The target is a HicB family antitoxin from Methylophaga sp., part of a toxin-antitoxin system; the sequence shown may be one domain of it. No laboratory measurements stand behind what follows: the structures and the binding outcomes alike are computational predictions.

Target sequence: MSKYNVMNVGGYKAVVKYDPEIEMFRGEFVGLNGGADFYADDTGGLKLEAMKSLQIFLDSCRKRGIKPTKQFSGRFNVRISPSLHERLAITAESKGISINRLVEDVLDERVRA

The starting design is a 65-residue minibinder with two strands followed by a long helix.

Starting design: NPPDSYIIWVTVYRDADGKLERRVVEKPRFGSSEDEDELQKEAFKRRVRRENIEILKEIKRERRQ

In the modelled complex, the binder's first strand runs beside a target strand. Binder residues I8 and V10 form backbone hydrogen bonds with target G35 and D37, while their side chains reach the target's helices: I8 lies against F57, S60, C61, R64 and I66, and V10 against S53, I56 and F57. On the second strand, binder R22 pairs with target E49 and E26 with R64. The binder's helix covers another part of the site, where L56 touches target I22, M24 and Y39, and K57 and K60 form salt bridges with E21 and D41.

The first variant carries V10E + R22N + E26P, and its predicted binding is essentially unchanged, so the starting design remains the best design so far. E10 keeps the strand's backbone hydrogen bonds to target G35 and D37 and gains one to S53, but its negative charge sits close to D37. N22 loses the salt bridge with E49 and keeps only I56, and P26 still touches R64 without the salt bridge. The preserved backbone pairing may help to offset these losses, though the edits cannot be separated.

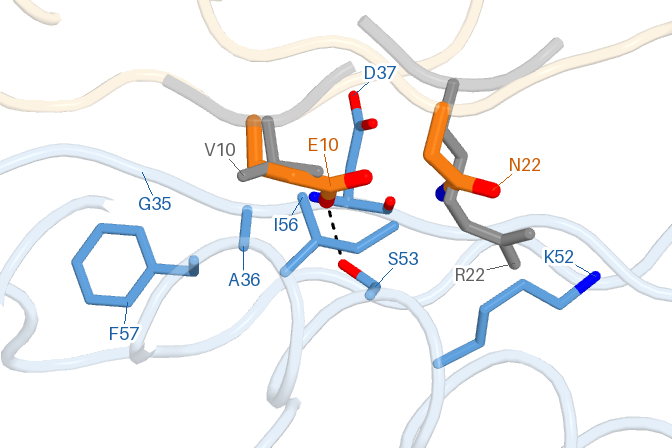
V10E and R22N near target residues G35, A36, D37, K52, S53, I56 and F57, with the old side chains in gray, the new ones in orange and the target's residues in blue. Only one of the repeated predictions is pictured each time, with dashes for its possible hydrogen bonds; the description keeps to bonds found in a majority of the models.

The next variant, N1D + Y6I + K57D, is predicted to bind better than the starting design and becomes the best design so far. On the first strand, Y6 makes only marginal contact with target I66, whereas I6 rests against both R64 and I66. Residue 1 touches nothing on the target before or after. In the helix, D57 gives up the contact and salt bridge that K57 had with target E21. A reasonable inference is that the compact, greasy I6 suits this spot better than tyrosine, but the gain belongs to the three edits together.

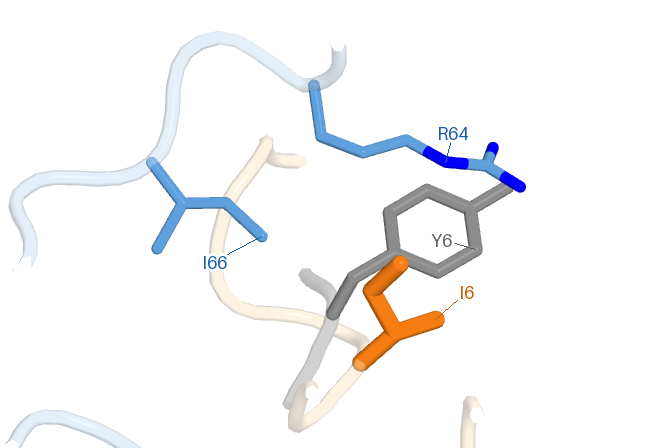
Y6I beside target residues R64 and I66.

W9Y + F30T is tried on that design, and the predicted effect is positive; both edits are carried forward. W9, on the first strand, lies against target G34 and G35, while Y9 keeps only G34. Loop residue 30 has no lasting contact with the target as either phenylalanine or threonine. The listed contacts therefore do not explain the improvement.

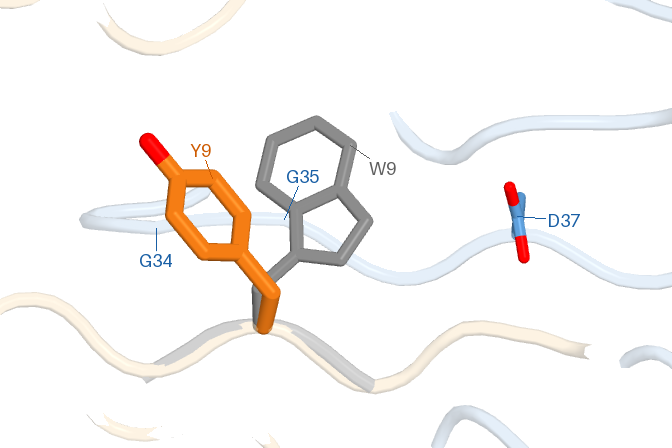
W9Y beside target residues G34, G35 and D37.

A variant with I6Y + L56I falls far behind in the prediction, and the best design so far stands. Y6 still touches target R64 but loses I66. I56, on the helix, leaves E23, keeps I22 and adds M24 and Y39, so that edit does not look costly from its contacts. Elsewhere, the side chain of binder R14 loses its hydrogen bond to the backbone of I22. The bulkier, more polar tyrosine may fit poorly beside I66, although the pairing of edits leaves this unproven.

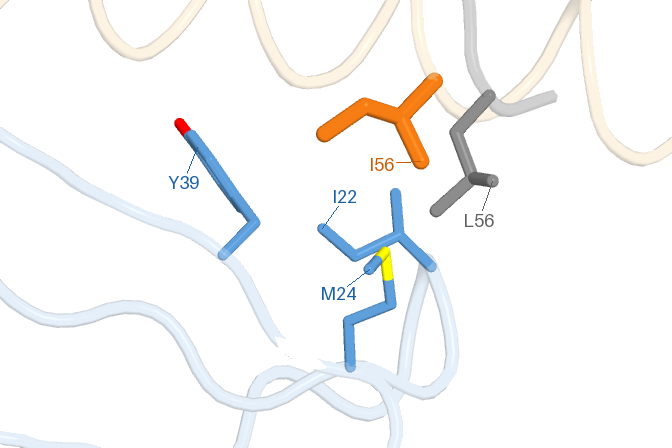
L56I near target residues I22, M24 and Y39, with the old binder laid onto the new pose.

V10F + E38W + N52I underperforms in silico by a wide margin and is not kept. V10 had backbone hydrogen bonds with target G35 and D37 and a side chain set against A36, S53, I56 and F57; F10 has none of these and touches D37 and Y39 instead. W38 loses the salt bridge that E38 made with K70. I52 gains contact with I22, M24 and Y39, yet the binder as a whole sits differently and I8 loses S60, C61 and R64. Phenylalanine is probably too large for the place valine occupied.

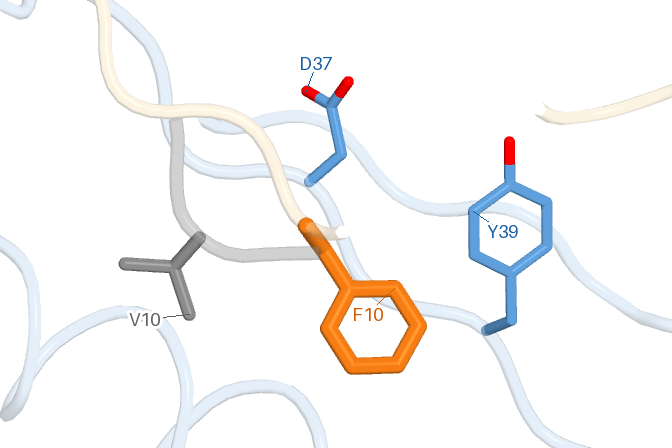
V10F near target residues D37 and Y39, with the old binder laid onto the new pose.

With Y9E + L56S + K60E, predicted binding is greatly reduced, and the best design so far is unchanged. Before the edits, Y9 touches target G34, L56 touches I22 and E23, and K60 forms a salt bridge with E23. Afterwards the prediction offers no dependable placement, so new contacts cannot be described. One likely problem is charge, since K60E replaces a partner for E23 with a residue that would repel it, but the share of each edit is unknown.

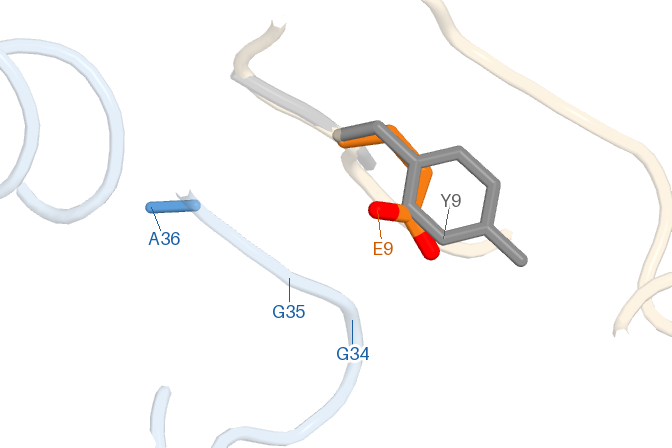
Y9E at the position facing target residues G34, G35 and A36.

I8T + E34A + N52P is predicted to bind far worse than the best design so far, which is retained. T8 keeps the backbone hydrogen bond with target G35 and some contact with F57, but loses S60, C61, R64 and I66. On the helix, E34 and N52 had only slight contacts, and A34 and P52 have none that last. Threonine is smaller and more polar than isoleucine, which plausibly leaves this greasy site underfilled; the other two edits may also contribute.

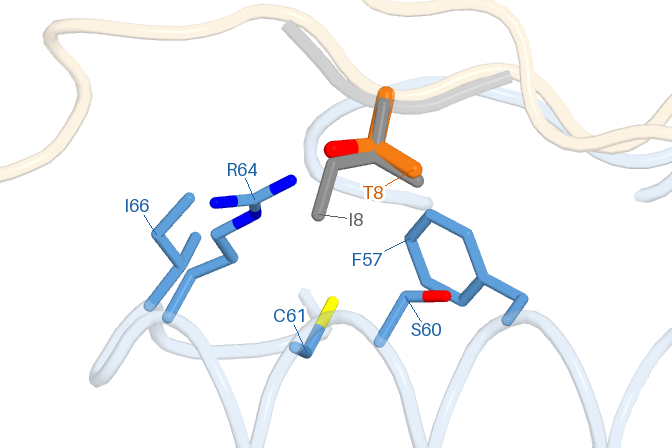
I8T near target residues F57, S60, C61, R64 and I66.

For D4Q + I8D + Y9Q, the predicted effect is strongly negative, and none of the edits is kept. D4, in the loop before the first strand, had a hydrogen bond to target N33; I8 had its backbone hydrogen bond with G35 and its broad contact with the target's helices; Y9 touched G34. No reliable interface is predicted for the replacements. Putting a charged aspartate where I8 met F57 and I66 is a plausible cause, though not an isolated one.

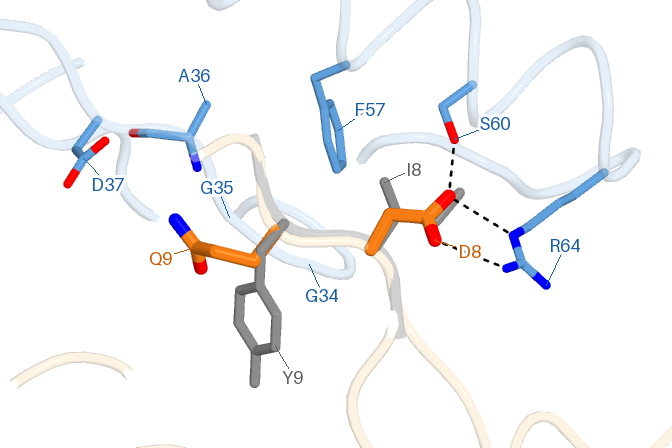
I8D and Y9Q near target residues G34, G35, A36, D37, F57, S60 and R64.

I6Y appears again in the next variant, this time as I6Y + K45E, which comes out far behind in the prediction; the best design so far keeps I6 and K45. Y6 again holds target R64 and loses I66. On the helix, K45 forms a salt bridge with target E28, though it also lies near the like-charged R26. E45 instead faces E28 with the same charge, and that repulsion is a likely contributor to the loss.

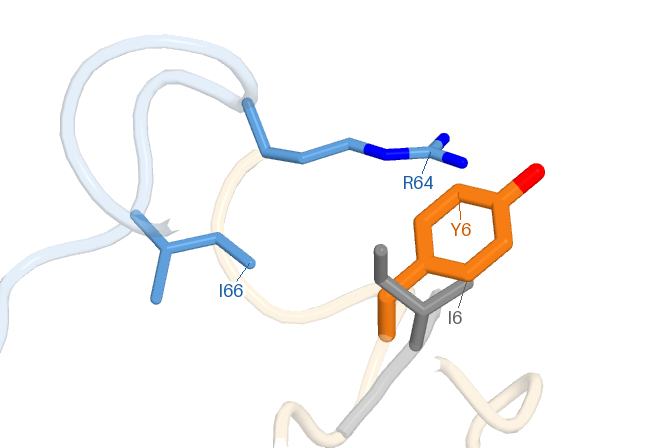
I6Y beside target residues R64 and I66.

K41I + R49F + I53D, all on the helix, is also predicted to bind far worse, leaving the best design so far in place. K41 sat near the like-charged target K70, and I41 has no lasting contact. R49 gives up salt bridges with D19 and E21 and its contact with I22, while F49 lies against R26. I53 touched E21 and I22, but D53 touches neither. Exchanging a greasy residue for an acid next to E21 may be harmful, but the three edits arrive together.

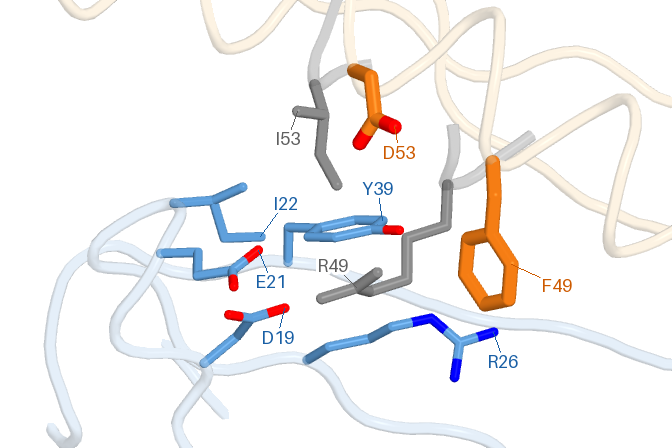
R49F and I53D near target residues D19, E21, I22, R26 and Y39.

In V12I + R22P + E34D, predicted binding is reduced, and the earlier residues stay. I12 keeps its contact with target Y39 but loses the backbone hydrogen bond to D37. P22 still touches K52 and I56, without the salt bridge to E49 or the hydrogen bond to S53. D34 lacks even the faint contacts of E34. Proline has no charge to offer E49, which may account for part of the decline.

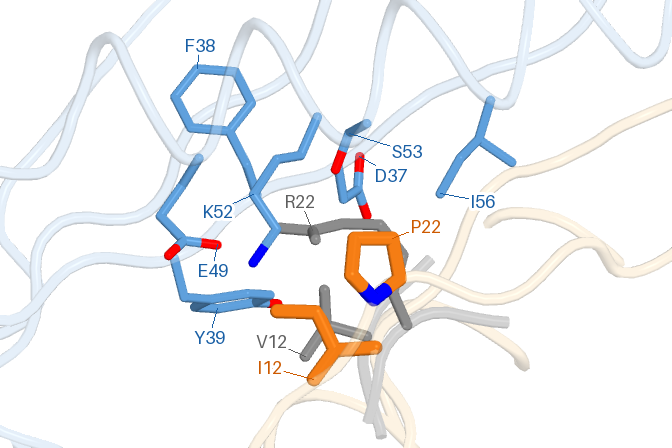
V12I and R22P near target residues D37, F38, Y39, E49, K52, S53 and I56.

V24D + E26Y, both on the second strand, underperforms in silico by a large margin and is set aside. V24 had only light contact with target I56 and S60, while E26 lay against R64 and formed a salt bridge with it. Neither D24 nor Y26 keeps a lasting contact, and the whole binder shifts; I6 loses R64 as well. The loss of a negative partner for R64 is one plausible reason.

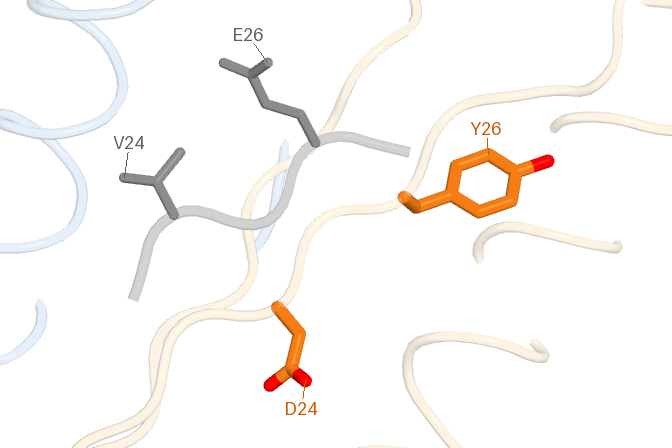
V24D and E26Y with the old binder laid onto the new pose, where no target residue is close enough to be drawn.

The variant D17Q + R49I outperforms the best design so far in silico and replaces it. Residue 17, in the loop between the strands, makes no lasting contact in either form. On the helix, R49 loses salt bridges with target D19 and E21 and its contact with I22, and I49 lies against R26. Nearby, L20 gains Y39 and K45 gains contact with R26. These contacts do not clearly explain why giving up the salt bridges is favorable.

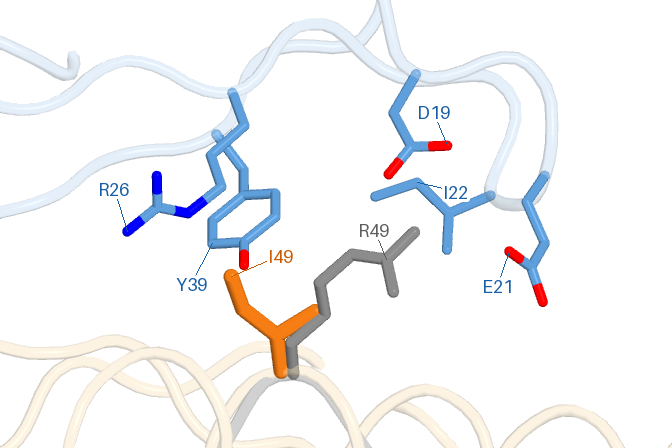
R49I near target residues D19, E21, I22, R26 and Y39.

V10I + E34I + N52W comes out behind in the prediction, so the best design so far is unaltered. I10 keeps every listed contact of V10, including the backbone hydrogen bonds with target G35 and D37. I34 adds K70 to the existing contact with F72, and W52 touches I22, M24 and Y39, where N52 had only grazed Y39. Broader contact thus accompanies a poorer prediction, and the contacts offer no clear reason.

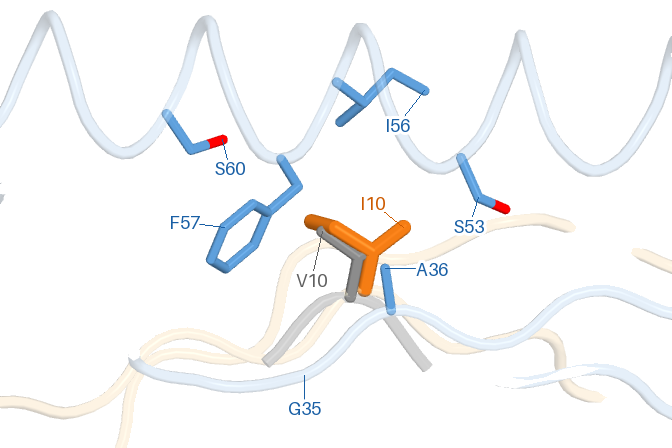
V10I near target residues G35, A36, S53, I56, F57 and S60.

D1P + D4E + K41Q is likewise predicted to bind worse and is not carried forward. Residue 1 again has no lasting contact in either form. E4 loses the hydrogen bond to target N33 and the contact with I66 that D4 provided. Q41 brushes G34, as K41 did, and K70. Glutamate has the same charge as aspartate but is longer, so size may matter at position 4; the bundled edits keep that tentative.

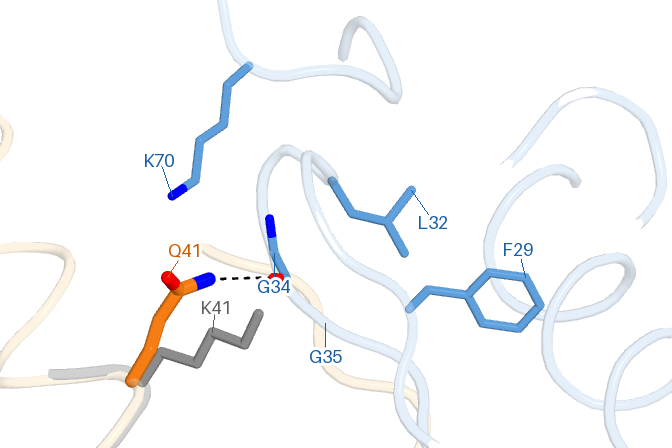
K41Q near target residues F29, L32, G34, G35 and K70.

With R22H + K45R + D57K, predicted binding is improved, and this variant becomes the best design so far. H22 keeps target I56 but loses the links R22 had with E49 and S53. R45 preserves the salt bridge with E28, still close to R26. K57 regains the salt bridge with E21 and also touches I22. The binder settles into a somewhat different position, in which Y9 forms hydrogen bonds to R26 and E28. Restoring a positive charge opposite E21 probably helps, although the gain cannot be assigned to one edit.

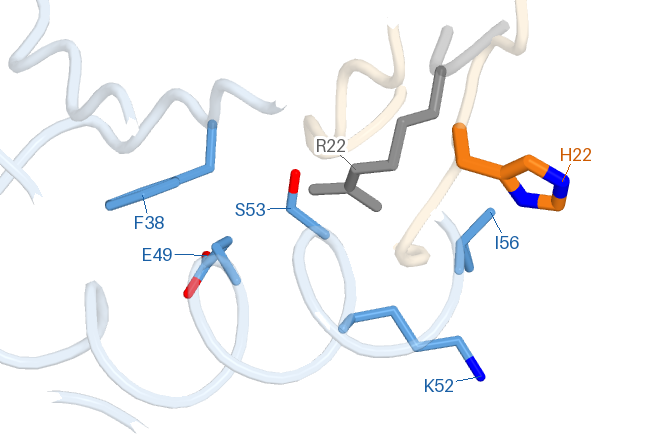
R22H near target residues F38, E49, K52, S53 and I56.

This variant is the overall best, and it is predicted to bind far better than the starting design.

Final design: DPPDSIIIYVTVYRDAQGKLEHRVVEKPRTGSSEDEDELQKEAFRRRVIRENIEILKEIKRERRQ

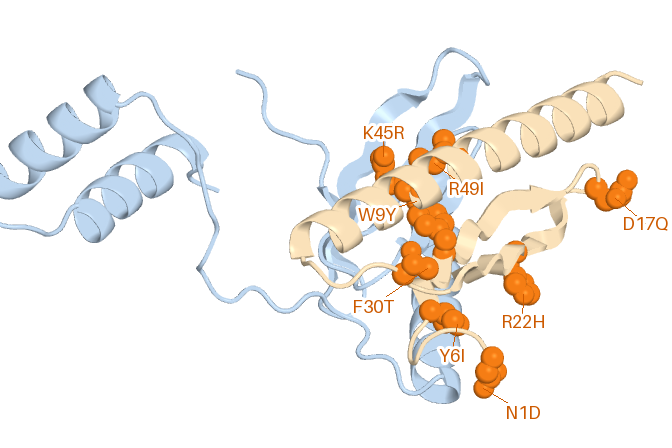
The whole final complex, with the target in pale blue, the binder in pale orange and the side chains that differ from the starting design as orange spheres.

Across these variants, the predictions favor a binder whose first strand pairs with target G35 and D37 and turns compact, greasy side chains toward the target's helices. Position 8 appears to need isoleucine against F57, C61 and I66, since threonine and aspartate both accompany large losses. Isoleucine also looks best at position 6: it arrives with an improvement, and both variants that return to tyrosine fall far behind. At position 10, valine is the safest choice. Phenylalanine and isoleucine come with poorer predictions, while glutamate appears in a variant that merely holds level. Tyrosine is favored at position 9 over the tryptophan, glutamate and glutamine tried there.

On the helix, charge should complement the target. A positive residue at position 45 suits E28, and K60 suits the acidic E23 and D41. K57 can pair with E21, but aspartate there also belonged to an improved variant, so its value is less certain. L56 and I53 are best left greasy, and N52 is best kept, as isoleucine, proline and tryptophan all appear in weaker variants. Salt bridges are not always decisive: isoleucine at position 49 and histidine at position 22 both belong to improved variants despite replacing paired arginines. E26 opposite R64 looks worth keeping, though proline there came with no net change.

What to avoid, then, is acid facing the target's acidic residues along the helix, polar or charged side chains at position 8, and bulk at positions 6 and 10. Nearly every edit was tested in company, so these are leanings drawn from predictions, and single edits would be needed to separate the effects.